Student: The target is ribokinase-like isoform X1 from Leptinotarsa decemlineata: MSHSEIVVVGSCMIDFVSYAPRLPNVGETIHGKEFVTNFGGKGANQCVAAAKLGGKTALVARVGDDVWGPKYVHNLNKEQVNTQNIKSTDNTSTGVAQIIVSEKGENQIVIVAGANGKLSVEDVEEAQNSITNAKVLVVQLETSEQVAIRAIQFCRGRR

The starting antibody Fv, with heavy (H:) and light (L:) chains each numbered sequentially, is: VH: QVQLQQPGAELVKPGTSMKLSCKASGYTFTTDNAHWVKQRPGQGLEWIGMIRTYNGQTKYNENFKSKATLTVDKSSSTAYMQFSSLTSEDSAVYYCVRILAADSPDDDDIYYWGQGTTLTVSS VL: DIVLTQSPASLAVSLGQRATISCRASESLNGLLIVDLHWYQQKPGQPPKLLIFRASNRASGIPVRFSGSGSRTDFTLTINPVEADDVATYYCHQGLFGPMTFGSGTKLEIK

This is the structural model for those sequences.
């Protein structure tokens, strides 16, 4: 069977990045210089990075049923990440990170987990074949403890 | 050039089941969403449901859950809608709509409408 | 499900004049940066044809006399000037990623 070598259980985020001269103080409004959106999330970024280095990767994650979800999956597919175990989540937005970056490179980040918070033990169980056949399993600490434990259990019999 | 191919017309008897197809050419759809829309003569547009090509996940209009089953064949870029037990109320034009997500978060998605299949259910 | 209330149901307009079609959504259609409201033209025997996407963006090949405006719950399609070729039914639409809903349509006729 041809399976992914690296399986990541983790997050998909849309990064909304505002570049500003400095970070604002509490209660302050300042003008930014540029606004950029990117495909982010630690789990997905690890998959894309490994795929760019020639690895066969898969991501187990959730995206929203919003405009961002399909774009995220499409981007991962273009980066040669296996997306079979990514699910769209009803009535739920894709995870977002709101980021402010100063000219000095400082940042502030607000994260709303969105669909990432709905990643479940059942989702991991449905990905069992991919996980058990992987050479490497990466589980992001931001996933729930139950999700992490279940994924690790599938790898327990492998040496 | 991208084209969606649907059969132009189908004539069937009540009580039969029927599978309508929507084949894409000019582009390989591996992560698109495939939607189906019903339009009865002289009436508006009614969404039936959708299927996500990348994992087969479906979502249905409640009114069509017992009537229609959506599937996809990635290798042929073909989306299917299968009817259970047809009645005269199912006579309509059925449009396939395929929606391709853009390459970046800021870009517009691209969506394509098929020409529609005119289904006639008649004794 | 988001209900789209379209008005008027039919509209008769003289050639060269302005036609205005309204669409009101039961919930805000503004997402993070994207407004999920679109306008279609449909002539008898043809599939719907996209005119305006994301409230105000003209689709490729659509003449400048078609324009869209609005945000949140209130949206407008404007045809100015109306030409004979514009006789059709117009629909507003939301939910590119489901569930998809449509307005009931506005039939445009030449007076």
């Amino acid at each position: 069977m041809s399976h992914s070598e690296i399986v990541v259980v983790g997050s998909c985020m849309i990064d909304f990045v505002s570049y500003a001269p400095r970070l604002p103080n509490v209660g302050e409004t300042i003008h930014g210089k540029e606004f950029v959106t990117n495909f982010g999330g630690k789990g997905a970024n690890q998959c894309v990075a490994a795929a760019k280095l020639g690895g066969k990767t898969a991501l187990v994650a959730r995206v929203g049923d919003d405009v961002w979800g399909p774009k995220y999956v499409h981007n991962l597919n273009k980066e040669q990440v296996n997306t079979q175990n990514i699910k769209s989540t009803d009535n739920t937005s894709t995870g977002v990170a709101q980021i402010i970056v100063s000219e000095k490179g400082e940042n502030q980040i607000v994260i709303v987990a969105g669909a990432n918070g709905k990643l479940s033990v059942e989702d991991v169980e449905e990905a069992q074949n991919s996980i058990t056949n992987a050479k490497v399993l990466v589980v992001q600490l931001e996933t729930s403890e139950q999700v992490a434990i279940r994924a690790i259990q599938f790898c327990r019999g492998r040496r | 050039q991208v084209q969606l191919q649907q059969p132009g017309a189908e004539l069937v008897k009540p009580g039969t089941s029927m599978k309508l197809s929507c084949k894409a050419s000019g582009y390989t759809f591996t992560t698109d969403n495939a939607h189906w829309v019903k339009q009865r003569p002289g009436q508006g547009l009614e969404w039936i449901g959708m299927i996500r090509t990348y994992n087969g996940q479906t979502k249905y209009n409640e009114n069509f859950k017992s009537k229609a089953t959506l599937t996809v064949d990635k290798s042929s870029s073909t989306a299917y809608m299968q009817f259970s037990s047809l009645t005269s109320e199912d006579s309509a034009v059925y449009y396939c709509v395929r929606i391709l997500a853009a390459d970046s978060p800021d870009d517009d998605d691209i969506y394509y409408w098929g020409q529609g299949t005119t289904l006639t259910v008649s004794s | 499900d988001i209900v789209l209330t379209q008005s008027p149901a039919s509209l008769a307009v003289s050639l060269g004049q302005r036609a205005t079609i309204s669409c009101r959504a039961s919930e805000s259609l503004n997402g993070l940066l994207i407004v999920d409201l679109h306008w279609y033209q449909q002539k008898p025997g043809q599939p719907p044809k996209l005119l305006i996407f994301r409230a105000s963006n003209r689709a490729s090949g659509i003449p400048v006399r078609f324009s869209g405006s609005g945000s949140r719950t209130d949206f407008t399609l404007t045809i100015n000037p109306v030409e004979a070729d514009d006789v059709a039914t117009y629909y507003c639409h939301q939910g590119l990623f489901g569930p998809m809903t449509f307005g009931s349509g506005t039939k445009l006729e030449i007076k």

Tutor: Every structure and binding outcome here comes from prediction, and none from measurement.

Student: L:Asp36, in CDR-L1, has no stable contact with the target. Is binding impaired by L:D36L?

Tutor: No, it's predicted to be preserved. The leucine only grazes target Val67, probably too lightly to matter. The starting design remains the incumbent.

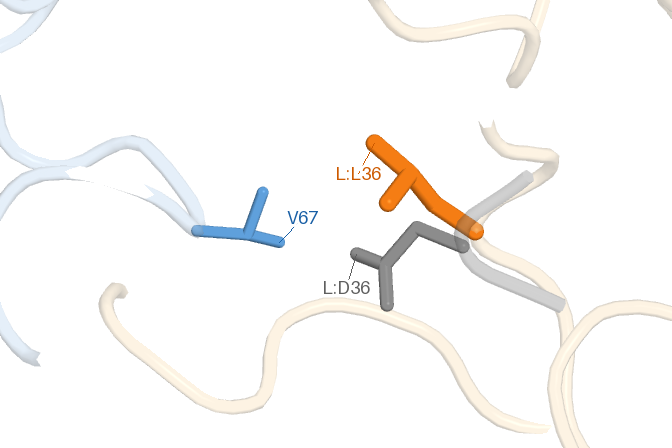
L:D36L beside target Val67, with the old side chain gray, the new one orange and the target's residues blue. Throughout, dashed lines are the polar contacts of just the one model drawn; the text goes by what most predictions agree on, which may be fewer bonds.

Student: H:Tyr27 brushes target His74. In CDR-H3, H:Ala101 rests against target Pro70, Lys71 and His74, and the H:Asp107 backbone hydrogen-bonds to that lysine. Will the target be bound less tightly after H:Y27V, H:A101P and H:D107T?

Tutor: Yes, less tightly in the prediction, so the incumbent stays. The proline and threonine keep the old contacts, while the valine loses the light touch on His74. That small difference hardly explains the decline.

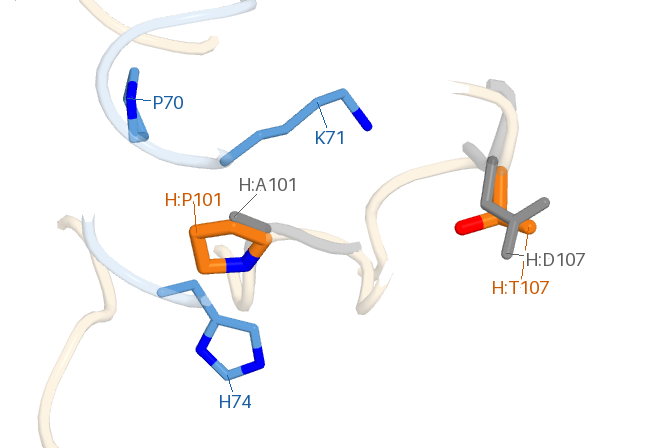
H:A101P and H:D107T with target Pro70, Lys71 and His74.

Student: H:Tyr54, in CDR-H2, lies against target Val73 and Ile86. H:Asp103 hydrogen-bonds to target His74 and forms a salt bridge with Lys78. H:Ser104 skims target Phe39 and Lys71, and H:Asp106 skims Thr37. Do H:Y54N, H:D103Y, H:S104V and H:D106S weaken the interaction?

Tutor: Yes, they greatly weaken the predicted interaction, and no reliable pose emerges. Removing both a packed ring and a charge pair could be costly, though neither is tested separately.

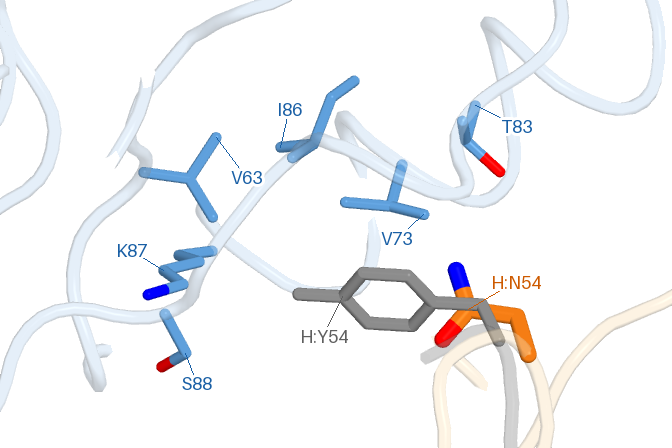
H:Y54N overlaid on the earlier design's pose, near target Val73, Thr83 and Ile86.

Student: H:Arg52, in CDR-H2, touches and hydrogen-bonds to target Ser88. Is it true that H:R52Y would impair recognition?

Tutor: True, predicted recognition is severely impaired. The variant cannot be placed with confidence, so there are no contacts to explain why tyrosine fares badly in this background.

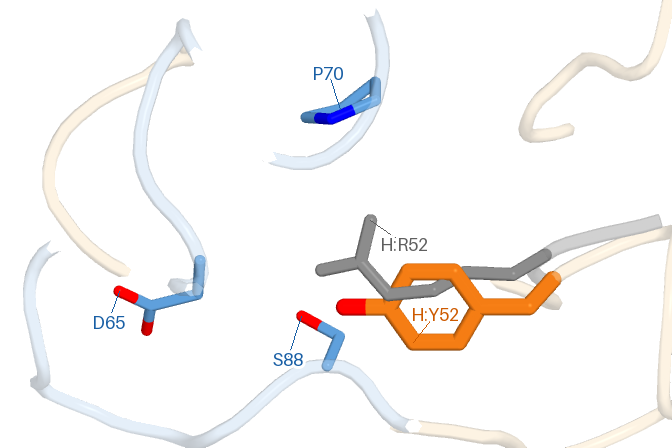
H:R52Y overlaid on the earlier design's pose, near target Asp65, Pro70 and Ser88.

Student: H:Asn33 grazes target Pro70, H:Tyr54 covers Val73 and Ile86, H:Asn55 hydrogen-bonds to the Ile86 backbone, and L:Leu32 meets Phe16. Is binding impaired by H:N33L, H:Y54Q, H:N55G and L:L32F?

Tutor: Yes, predicted binding is badly impaired, with no dependable pose. Glycine removes a hydrogen-bonding side chain and glutamine replaces a flat ring, which may loosen CDR-H2, but the other substitutions could also contribute.

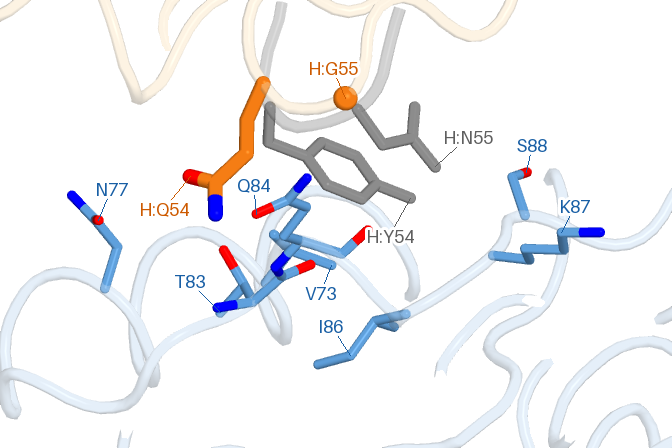
H:Y54Q and H:N55G overlaid on the earlier design's pose, near target Val73, Gln84 and Ile86.

Student: H:Thr31, in CDR-H1, nestles among target Val73, His74 and Asn77, hydrogen-bonding to the histidine. H:Ser104 brushes target Phe39 and Lys71, while H:Ile99 and L:Leu96 make no lasting contact. Will the target be bound less tightly after H:T31D, H:I99V, H:S104D and L:L96I?

Tutor: Yes, far less tightly by prediction, and the pose is uncertain. One possible cause is that aspartate must shed water to fit against the helix where threonine sits.

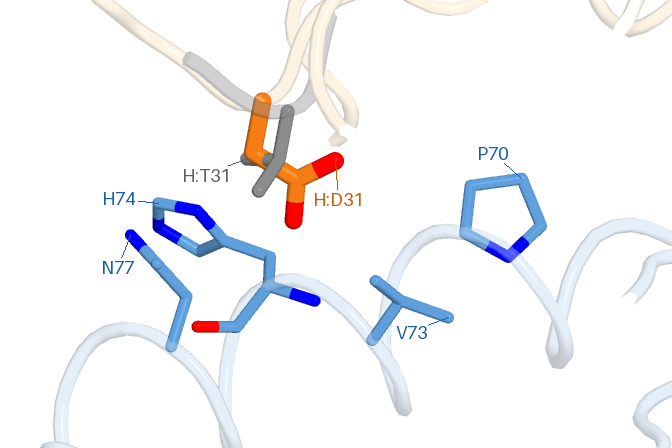
H:T31D overlaid on the earlier design's pose, near target Val73, His74 and Asn77.

Student: The incumbent is still the starting design, with H:Arg52 against target Ser88. Does H:R52P weaken the interaction?

Tutor: Yes, the computed interaction is much weaker, without a trustworthy pose. Proline's side chain cannot hydrogen-bond, and its constrained backbone might distort CDR-H2.

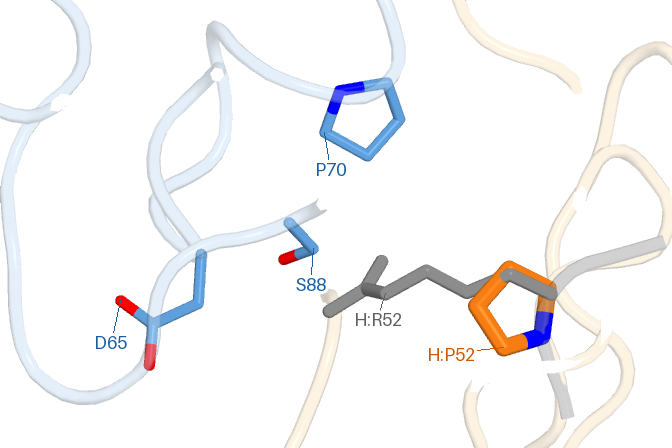
H:R52P with target Asp65, Pro70 and Ser88.

Student: H:Phe29 and L:Val35 have no consistent target contact, and H:Ala101 sits on target Pro70, Lys71 and His74. Together, H:F29T, H:A101P and L:V35T would impair recognition. True?

Tutor: Not true; predicted recognition improves, and this variant becomes the incumbent. H:Thr29 reaches target His74, H:Pro101 keeps alanine's partners, and L:Thr35 stays out of contact. H:Lys59 also settles against target Asp90. Extra packing or a stiffer CDR-H3 may help, but the same proline appears in an earlier losing variant, so it cannot simply take the credit.

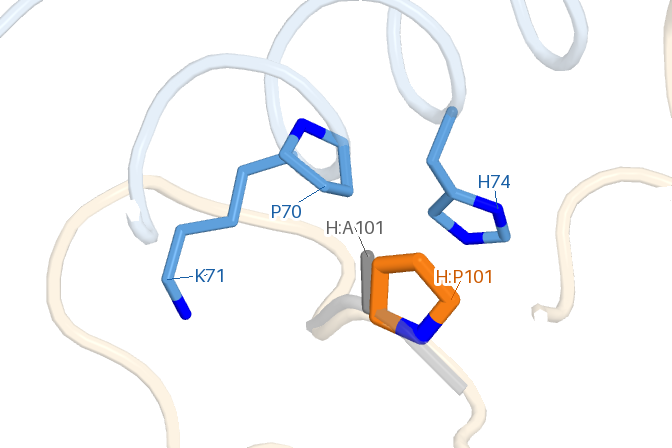
H:A101P with target Pro70, Lys71 and His74.

Student: Now H:Thr29 touches target His74, and H:Gln57 hydrogen-bonds to the Ser88 backbone. H:Pro105 contacts target Thr37, Phe39 and Trp68, while L:Leu33 contacts Phe16, Phe35 and Trp68. Is binding impaired by H:T29H, H:Q57R, H:P105H and L:L33M?

Tutor: Yes, heavily impaired in the prediction, which settles on no clear pose. Proline and leucine may fit that aromatic patch better than their replacements, though the blame cannot be assigned.

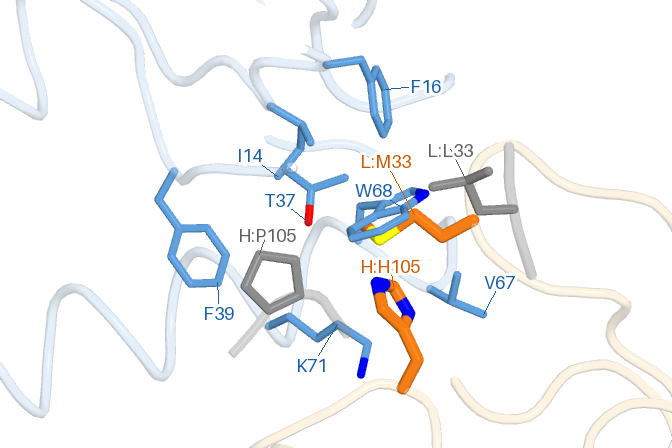
L:L33M and H:P105H overlaid on the earlier design's pose, near target Phe16, Phe39 and Trp68.

Student: H:Thr31 holds target Val73, His74 and Asn77, and H:Asn55 meets Gln84 and the Ile86 backbone. H:Ser104 skims target Phe39 and Lys71, and H:Asp106 hydrogen-bonds to Thr37. Will the target be bound less tightly after H:T31Q, H:N55S, H:S104Q and H:D106M?

Tutor: Yes, it is expected to be bound much less tightly, and the placement is unreliable. Hydrogen bonds depend on reach, so lengthening H:Thr31 and shortening H:Asn55 could break them even though both positions stay polar.

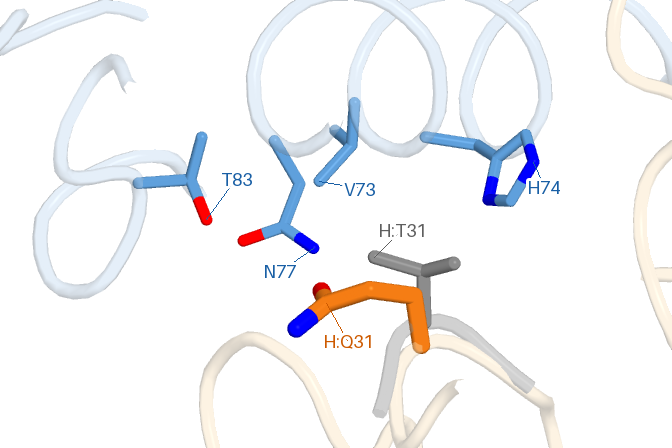
H:T31Q with target Val73, His74, Asn77 and Thr83.

Student: H:Tyr54 currently lies on target Val73, Thr83 and Ile86, and hydrogen-bonds to the Ile86 backbone. Does H:Y54H weaken the interaction?

Tutor: No, the modelled interaction tightens, giving a new incumbent. Histidine keeps Val73, Thr83 and the backbone bond, but gives up packing against Ile86. Elsewhere, H:Pro105 picks up target Asn38. This substitution stands alone, so it earns the credit, perhaps because a smaller polar ring fits more comfortably here.

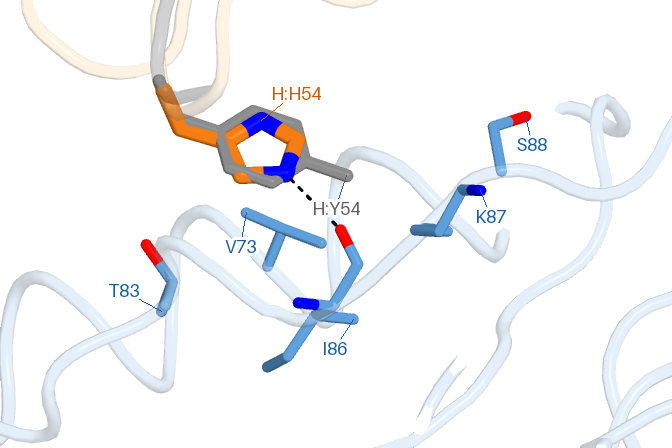
H:Y54H with target Val73, Thr83 and Ile86.

Student: H:Lys59 forms a salt bridge with target Asp90, H:Ser104 grazes Phe39 and Lys71, H:Asp106 hydrogen-bonds to Thr37, and L:Ile34 leans on Val67 and Trp68. Is it true that H:K59Q, H:S104G, H:D106E and L:I34P would impair recognition?

Tutor: True, predicted recognition falls sharply, leaving no convincing pose. Glutamine gives up the charge pair, while glycine and proline could reshape their loops. Any of these might contribute.

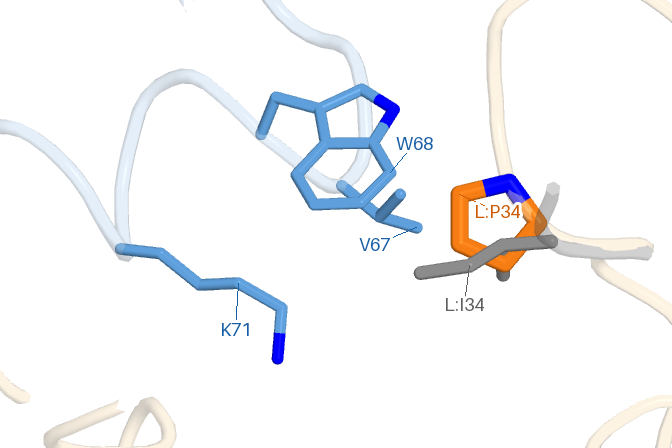
L:I34P overlaid on the earlier design's pose, near target Val67, Trp68 and Lys71.

Student: H:Arg52 hydrogen-bonds to target Ser88 and H:Asp106 to Thr37, while L:Gly31 and L:Gly95 lack stable contacts. Is binding impaired by H:R52Y, H:D106M, L:G31H and L:G95D?

Tutor: Not at all; predicted binding is enhanced, and all four substitutions carry forward. H:Tyr52 keeps the packing and hydrogen bond with Ser88, and H:Met106 lies across target Thr37 and Trp68. L:His31 touches and hydrogen-bonds to target Asp66, while L:Asp95 just reaches Val67.

Elsewhere, H:Lys59 gains a salt bridge to target Asp65 but loses packing against Asp90. H:Pro105 gains target Ile14 and L:Phe97 gains Asp65, whereas L:Ile34 leaves Val67 and L:Leu32 loses a backbone hydrogen bond to Trp68.

Fuller engagement of the target's acidic loop may explain the gain. H:R52Y fares badly alone, and H:D106M belongs to an earlier losing variant, so their value seems to depend on the surrounding sequence.

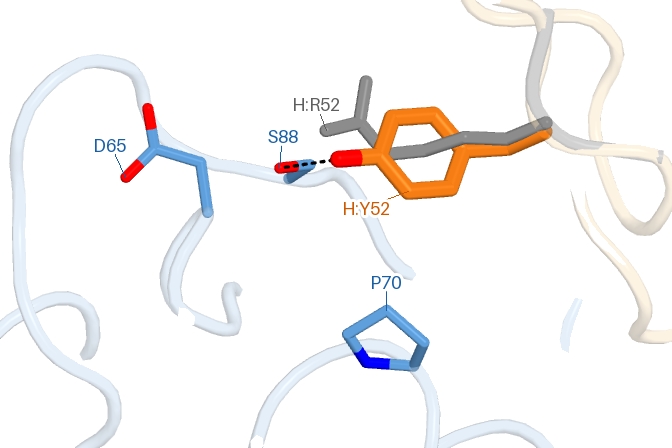
H:R52Y with target Asp65, Pro70 and Ser88.

Student: H:Thr29 now only brushes target His74, while H:Pro105 contacts Ile14, Thr37, Asn38, Phe39 and Trp68. The H:Asp107 backbone bonds to target Lys71, and L:Ile34 rests on Trp68. Will the target be bound less tightly after H:T29V, H:P105T, H:D107W and L:I34L?

Tutor: No, about equally tightly by prediction, so the incumbent stays. H:Val29 and H:Thr105 fall out of contact, but H:Trp107 keeps the backbone bond and covers target Thr37 and Trp68, while L:Leu34 adds Val67. The backbones of H:Pro101 and L:Leu32 gain hydrogen bonds to target His74 and Trp68, respectively. Gains and losses plausibly cancel.

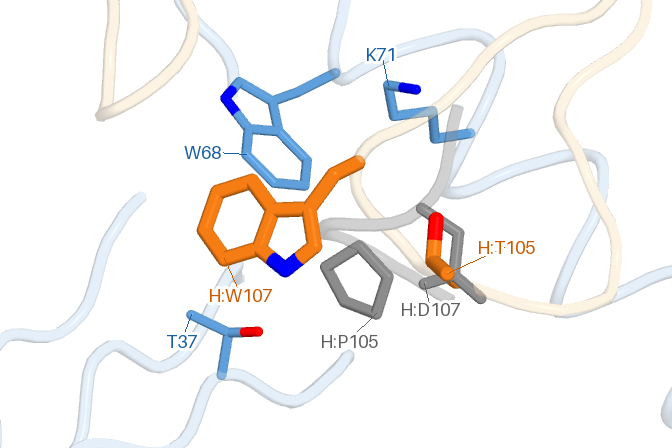
H:P105T and H:D107W near target Thr37, Trp68 and Lys71, with the old binder overlaid on the new pose.

Student: Which design is best overall?

Tutor: The incumbent, carrying H:F29T, H:R52Y, H:Y54H, H:A101P, H:D106M, L:G31H, L:V35T and L:G95D. It has a confidently modelled interface and is predicted to bind far better than the start: VH: QVQLQQPGAELVKPGTSMKLSCKASGYTTTTDNAHWVKQRPGQGLEWIGMIYTHNGQTKYNENFKSKATLTVDKSSSTAYMQFSSLTSEDSAVYYCVRILPADSPMDDDIYYWGQGTTLTVSS VL: DIVLTQSPASLAVSLGQRATISCRASESLNHLLITDLHWYQQKPGQPPKLLIFRASNRASGIPVRFSGSGSRTDFTLTINPVEADDVATYYCHQDLFGPMTFGSGTKLEIK

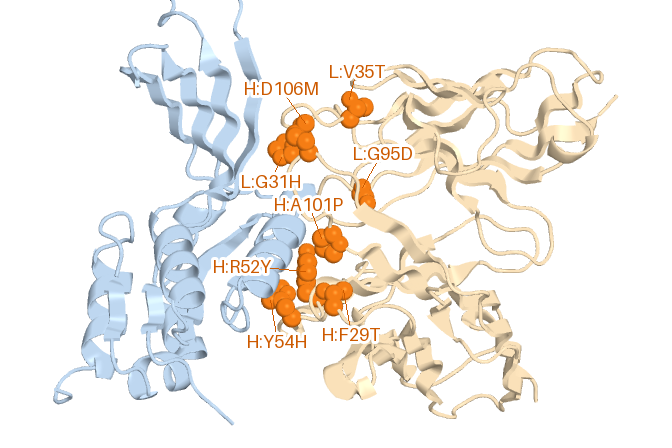
The final complex, with the target pale blue, the binder pale orange and side chains that differ from the start as orange spheres.

Student: What does this target want from a binder?

Tutor: Along the target helix from Pro70 to Lys78, the predictions favor compact residues, H:Thr31 and H:Pro101, with acidic H:Asp103 and H:Asp109 pairing with target Lys78 and Lys71. Around target Ile86 and Ser88, they favor hydrogen-bonding side chains: H:His54, H:Asn55, H:Gln57 and, depending on context, H:Tyr52.

The target's acidic loop residues are met by H:Lys59, bridging Asp65 and Asp90, and by L:His31 and L:Phe97 at Asp66. Its aromatic patch of Phe16, Phe35, Phe39 and Trp68 takes nonpolar partners: H:Pro105, H:Met106, L:Leu32, L:Leu33 and L:Ile34.

The predictions disfavor H:R52P. They also suggest caution about charging or lengthening H:Thr31, shortening H:Asn55, dropping the ring of H:His54, or neutralizing H:Lys59 or H:Asp103, although those warnings come only from variants with several substitutions.